The binder covered a mixed surface on a deazaflavin-dependent oxidoreductase of the nitroreductase family from Microlunatus. Aromatic and aliphatic side chains from the target's helices and strands lay alongside loops offering charges and backbone hydrogen bonds. All structures and binding effects described here were predicted by computation, and none was measured.

Target sequence: MGIRDRVSEHPADQQRLADKSAGYRKLPGRSSRLMNRFVPLAVKAFFMVVLHTPLHPLLSRRWASLEFTGRKSGKVFHTPIGYYREGDRVWITTGSPWWKNLRGGARVRILIRLKACEGTADVVSDPVEAARRLRQILDAVPTLAYPGDVRIVDGKVSDAELDRVIAAGRKVMEIRLLPGS

Starting minibinder, 65 residues with two helices: EEEGLSEEERRRRLLIRLLIASAAEFHGNGIALEKDPDDEETVARVKEEDASLEKKMAAIWEGLS

Backbone model:
């Protein structure tokens, strides 16, 4: 039985070698220190100053605060999210696995322009519709392209690039706002 | 001067918006880890994405300083 098990070609072996080098040269305290300083401050400033104050019109046309419940834990999570709104429908996007909490009409709350609204969320399953709505979201909130690694050429995002990021797992969700929320 | 409503000020405002967007994605990855802490593939993916986001936020911070 011929075995093509060359140690240097296996991903596990390459990871082991990288771990040795990373462990020797890695500075986890420095990375953690940076993230501890940036993320809490930026998130607090986004929630407290922009979305919850009379200054919200500077950013709230483009950013909301989404609240949802983790299905396994029962914990309530809050996250800032860029959005595109058309009447009682709101579209949002993420590449992060937390989208799984928004399937099947999951009940959510979203703060838009100081108004707390309740709604039901679902994932846009048709990739053609997802690409169309993603373009609308990125047109409304162009800075989302940066953390999402969405390439912009001459101020535009190509159809091919939208298809690429959706195929790579970026999700688009629809929130249907409930009346009287 | 009339164009000079500060290209530097416009650049700083853009960098702040990019920082906010990047911090929001980093926050979402933390939620994903809390949801599925036992899934080794999810943990590995989030760790890589967090490393990329950390580099992006560090580069933004250097541009602001």
């Amino acid at each position: 039985m011929g075995i093509r098990d060359r140690v240097s070609e296996h991903p596990a072996d390459q990871q082991r070698l990288a771990d040795k080098s990373a462990g020797y040269r890695k500075l986890p305290g420095r990375s953690s220190r940076l993230m501890n300083r940036f993320v809490p401050l930026a998130v607090k400033a986004f929630f407290m100053v922009v979305l919850h104050t009379p200054l919200h019109p500077l950013l709230s046309r483009r950013w909301a605060s989404l609240e949802f419940t983790g299905r396994k834990s029962g914990k309530v999570f809050h996250t800032p999210i860029g959005y595109y709104r058309e009447g009682d429908r709101v579209w949002i996007t993420t590449g992060s696995p937390w989208w799984k909490n928004l399937r099947g009409g999951a009940r959510v709350r979203i703060l838009i322009r100081l108004k707390a609204c309740e709604g039901t969320a679902d994932v846009v399953s048709d990739p053609v519709e997802a690409a169309r709505r993603l373009r609308q979201i990125l047109d409304a909130v162009p800075t989302l392209a940066y953390p999402g690694d969405v390439r912009i050429v001459d101020g535009k995002v190509s159809d091919a690039e939208l298809d690429r990021v959706i195929a790579a797992g970026r999700k688009v969700m629809e929130i249907r706002l409930l009346p009287g929320s | 001067e009339e164009e000079g409503l500060s290209e530097e000020e416009r650049r700083r405002r853009l960098l702040i918006r990019l920082l906010i967007a990047s911090a929001a994605e980093f926050h979402g990855n933390g939620i994903a880890l809390e949801k599925d802490p036992d899934d080794e593939e999810t943990v590995a993916r989030v760790k890589e994405e967090d490393a990329s986001l950390e580099k992006k936020m560090a580069a933004i911070w250097e541009g602001l300083s």

Each design was made from the best one so far, called the parent. The first, K35D, was predicted to be harmful. In helix 1 of the binder, K35 had rested against target N101. The shorter, oppositely charged aspartate gave no reliable model of the complex, leaving the cause unclear, and the starting sequence remained the parent.

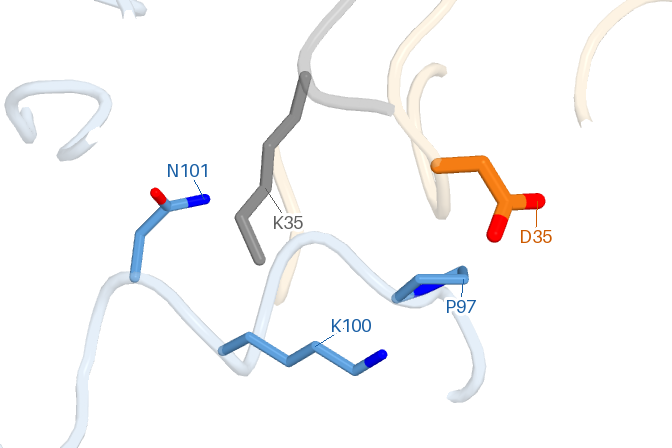
K35D overlaid on the parent's pose near target P97, K100 and N101, with the old side chain gray, the new one orange and target residues blue. Each close-up shows one of several predicted models, with close polar atoms joined by dashes; the description keeps to bonds found in a majority of the models.

With R17N/I31L, the modelled interface deteriorated. Both positions lay in helix 1, R17 against target T143 and I31 against the target's strand residues F68 and F77. A shorter reach at 17 or altered branching at 31 may have loosened the packing, but the binder's placement was uncertain and neither substitution was tried alone.

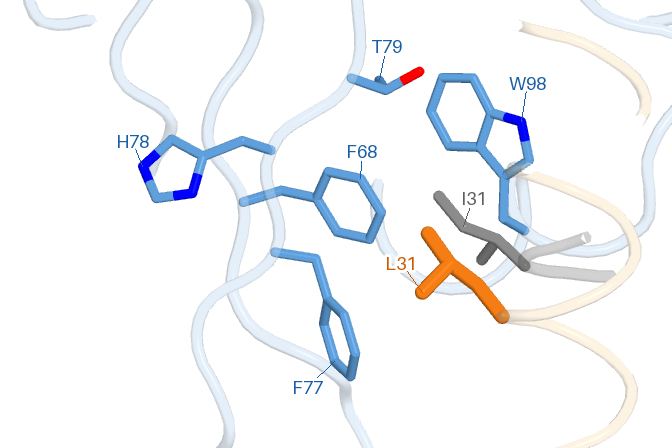
I31L beside target F68, F77, H78, T79 and W98.

L18Y was predicted to be harmful. The parent's leucine, in helix 1, met target T143 and Y146. No dependable pose emerged for the variant; plausibly a rigid ring with a polar tip fitted this helical patch less well than a compact aliphatic group.

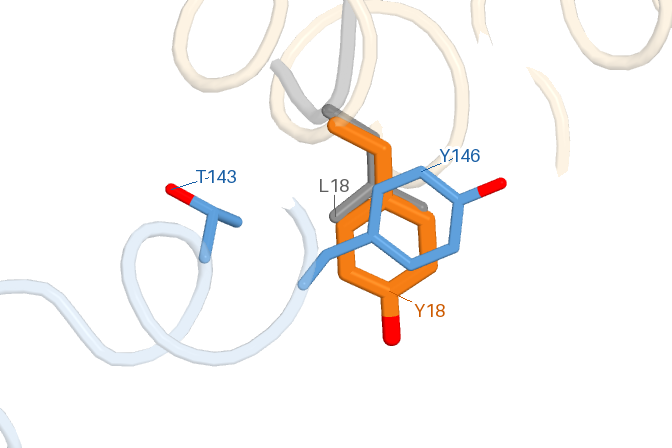
L18Y overlaid on the parent's pose, with target T143 and Y146.

The modelled interface deteriorated with L19G. Binder L19 had only grazed target F38, so lost contact explained little. Glycine may instead have destabilized helix 1 or its packing within the binder, which could no longer be placed with confidence.

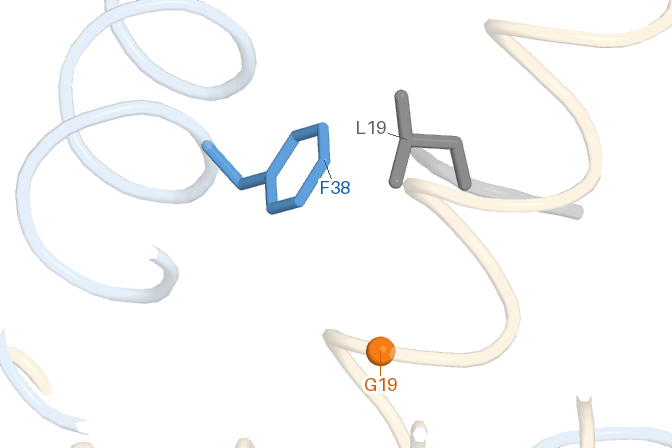
L19G overlaid on the parent's pose, next to target F38.

L14F was predicted to be very harmful. This helix 1 leucine made only marginal contact with target T143, and the phenylalanine variant had no trustworthy pose. The contacts did not account for so large an effect.

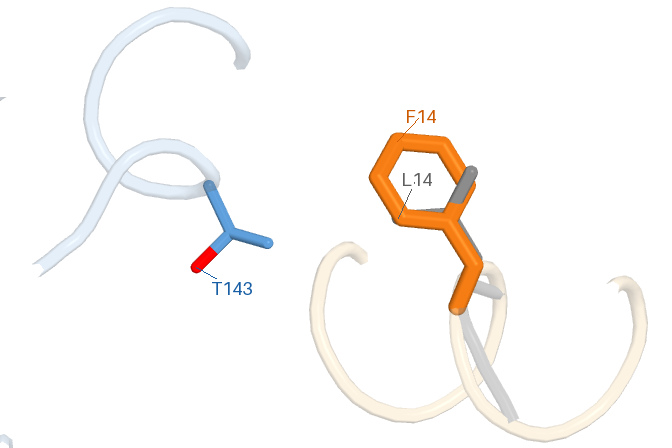
L14F overlaid on the parent's pose, near target T143.

E54F/K56N, in helix 2, made the modelled interface deteriorate sharply. Binder E54 had lain against target M35. Binder K56 had run along target Y146, hydrogen-bonded to the P147 backbone and formed a salt bridge with D149. Asparagine lacks the length and charge for that combination, though without a reliable pose the blame could not be divided between the substitutions.

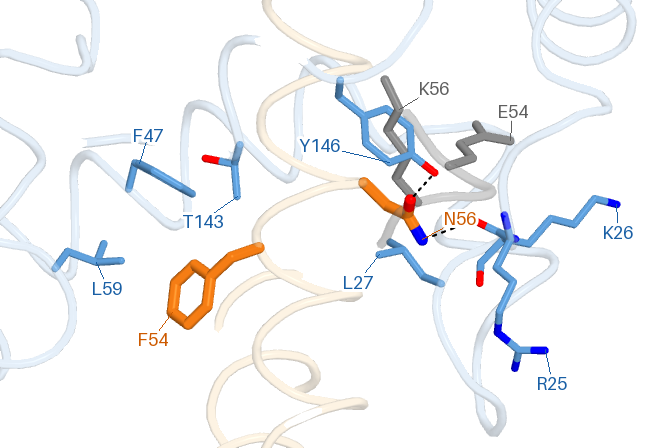
E54F/K56N, with target residues including L27, F47, T143 and Y146.

K35G was predicted to be harmful. It removed the side chain that had touched target N101 and left the binding geometry unresolved. Added flexibility at the end of helix 1 may also have contributed.

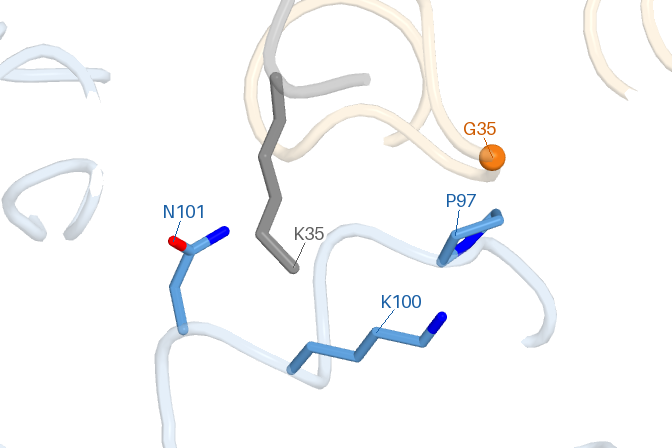
K35G overlaid on the parent's pose, with target P97, K100 and N101.

Under E34I/E54L, the modelled interface deteriorated greatly. Binder E34 had paired with target K75 and leaned on F77, while binder E54 touched target M35. Isoleucine could not keep the salt bridge, a possible reason why no convincing complex formed, but the separate effects of the two substitutions remained unknown.

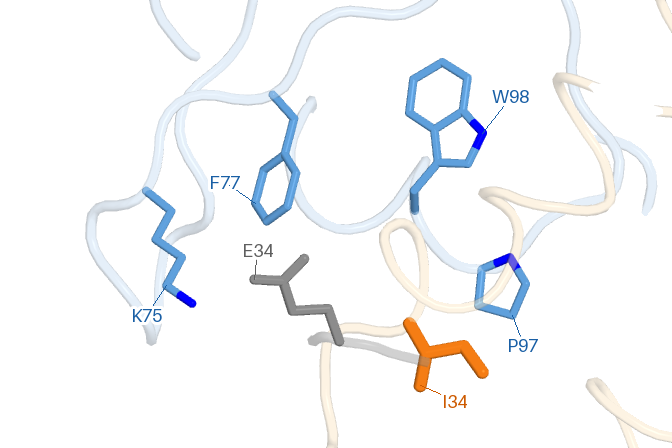
E34I overlaid on the parent's pose, among target K75, F77, P97 and W98.

K56Y was predicted to be strongly harmful. Tyrosine could not reproduce the lysine's charge pairing with target D149, and its ring may have fitted poorly beside target Y146 and P147. The variant lacked a credible pose. As a single substitution, it suggested that this site preferred a long, flexible, positive side chain. The starting sequence was still the parent.

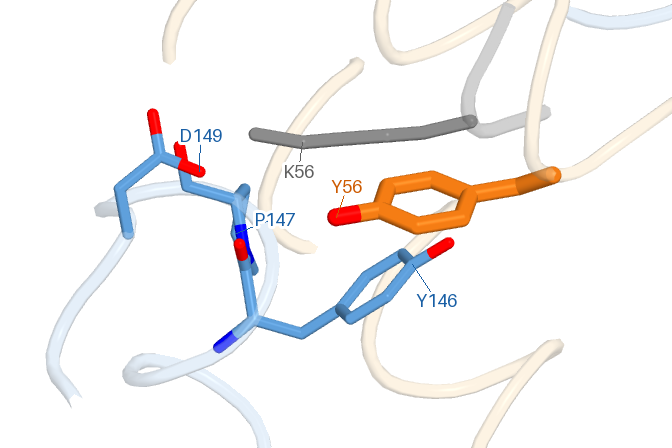
K56Y overlaid on the parent's pose, beside target Y146, P147 and D149.

With F26Y/E49Y, the modelled interface improved greatly. In helix 1, F26 had contacted target M35 and V39, whereas Y26 met P40 in a shifted pose. In helix 2, E49 had no consistent partner, whereas Y49 lay on the target's loop residue G95; glycine leaves room for a flat ring to approach the backbone. Binder E25 also gained packing on target T94 and hydrogen bonds to T94 and the G95 backbone, while binder D36 lost its salt bridge to target K72. The benefit may have come from this broader reseating, and neither tyrosine could be credited alone. This design became the parent.

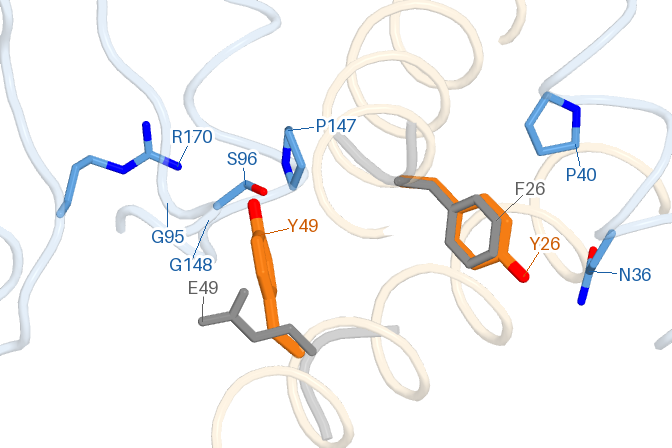
F26Y/E49Y with the previous binder overlaid on the new pose, near target residues including P40, G95, S96 and R170.

E2D/E62A was predicted to be harmless, leaving the design about level with the parent. Binder position 2, in a loop, had no persistent target contact with either residue. In helix 2, E62 had brushed target Y24, and A62 brushed S21 and A22 instead. Both positions appeared peripheral, although binder A23 lost contact with target P40. The parent was kept.

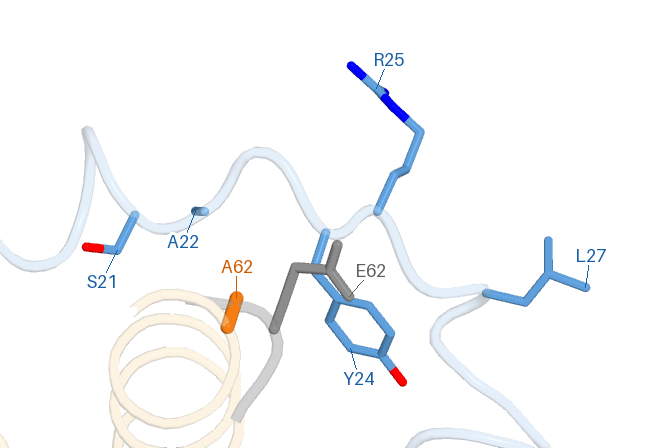
E62A near target S21, A22, Y24, R25 and L27.

L5Y/H27D caused the modelled interface to deteriorate severely. Binder loop position 5 had no stable target contact before or after. In helix 1, H27 had packed against target K44 and T79 and hydrogen-bonded to the H78 backbone, but D27 only skimmed K44, S96 and W98. The pose moved, and despite some new contacts, binder E25 lost its hold on target T94 and binder G28 its bond to target S96. This pointed to the loss of histidine as the likelier cause, without isolating it.

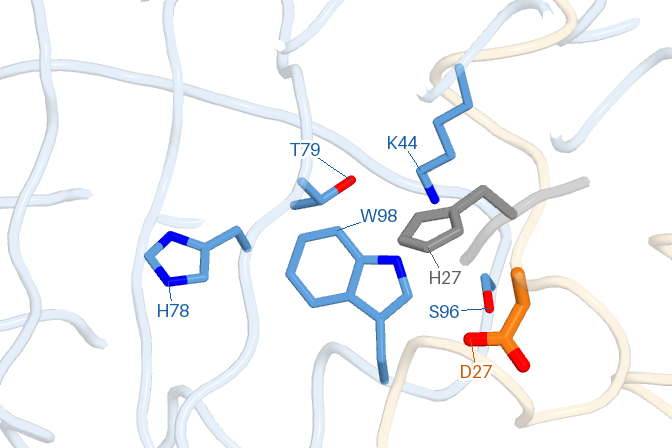
H27D among target K44, H78, T79, S96 and W98.

G28S/A59K was predicted to be harmful. In helix 1, G28 had bonded through its backbone to target S96; serine instead touched and hydrogen-bonded to target W98. In helix 2, K59 lost the contact that alanine had made with target A22. The binder shifted and regained the salt bridge from its D36 to target K72, but its I20, A21 and E25 lost packing on target W63, L144 and P147, respectively. A side chain at 28 may have displaced helix 1, though A59K could also have mattered. Neither substitution was retained.

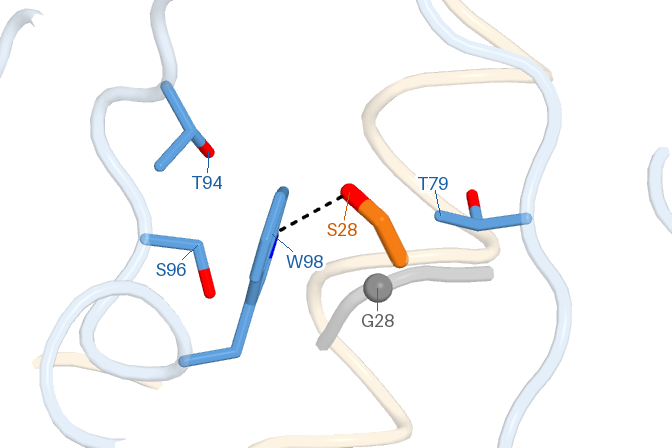
G28S beside target T79, T94, S96 and W98.

The modelled interface deteriorated markedly with S22W/N29Y. In helix 1, S22 had lightly touched target Y146 and P147, and N29 had bonded to target S96 through both backbone and side chain. The variant could not be positioned reliably. Either large ring might have crowded the interface, and tyrosine also removed the amide that had engaged the target loop.

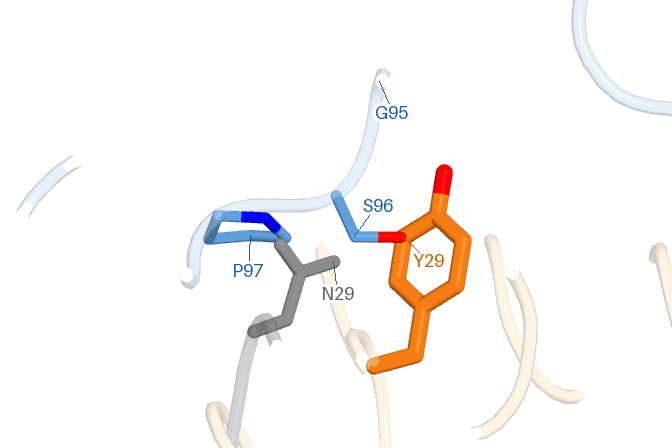
N29Y next to target G95, S96 and P97.

K35D, now made in the F26Y/E49Y parent, was predicted to be helpful. Here binder K35 had contacted target F77. Aspartate kept that contact and settled against target G70 and K72, with hydrogen bonds to the backbone of R71, K72 and S73, another to the S73 side chain, and a salt bridge to R71. A short carboxylate suits such a basic loop lined with backbone amides. As the pose shifted, binder I20 traded target F47 for F46, binder Y26 and L33 reached target V39 and Y24, and binder A23 left target P40 and V43. The same substitution had been harmful in the starting sequence's model, so the tyrosine pair had probably brought this loop within reach. The substitution was carried forward.

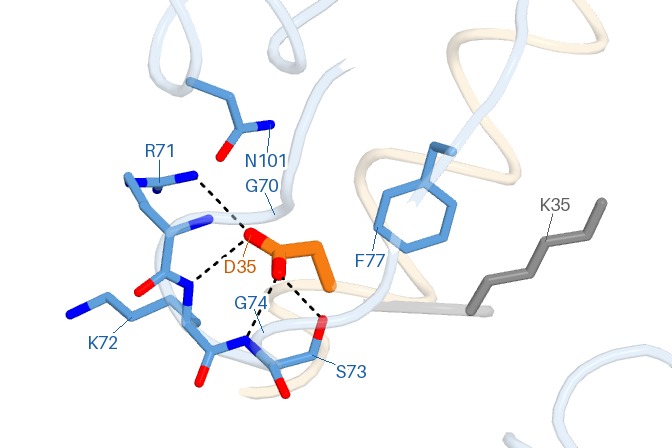
K35D with the previous binder overlaid on the new pose, beside target G70 through G74, F77 and N101.

The best design overall was F26Y/K35D/E49Y, whose interface was confidently modelled and greatly improved over the start.

Final sequence: EEEGLSEEERRRRLLIRLLIASAAEYHGNGIALEDDPDDEETVARVKEYDASLEKKMAAIWEGLS

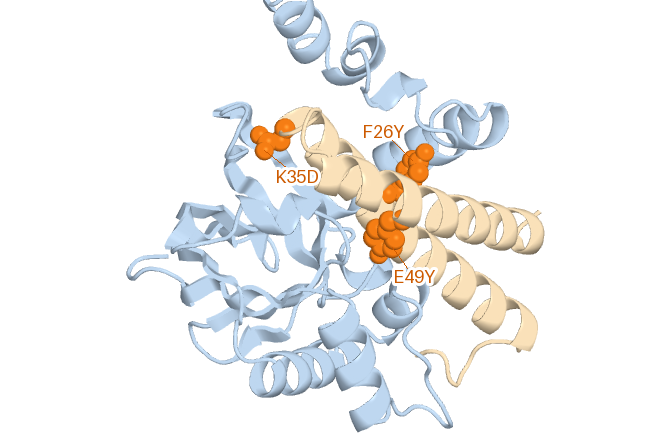
The whole final complex, with the target pale blue, the binder pale orange and the F26Y/K35D/E49Y side chains as orange spheres.

For this target, the predictions favored a helix 1 with compact nonpolar side chains: binder L18 against target T143 and Y146, binder I20, A21 and A24 around target W63, and binder I31 against target F68 and F77. Polar anchors lay among them, with binder E25 engaging target T94, G95 and R170, binder H27 the target H78 backbone, binder G28 and N29 target S96, and binder E34 target K75. On helix 2, they favored a long, positive K56 beside target Y146 and D149. Tyrosines at binder 26 and 49 were favored as a pair, and aspartate at 35, facing the target's basic loop, only once that pair was present.

The predictions argued against aromatic replacements at binder 14, 18 and 56 and glycine at 19 or 35. Less directly, since the evidence came from paired substitutions, they discouraged enlarging binder 22, 28 or 29 and giving up the histidine at 27 or the acid at 34.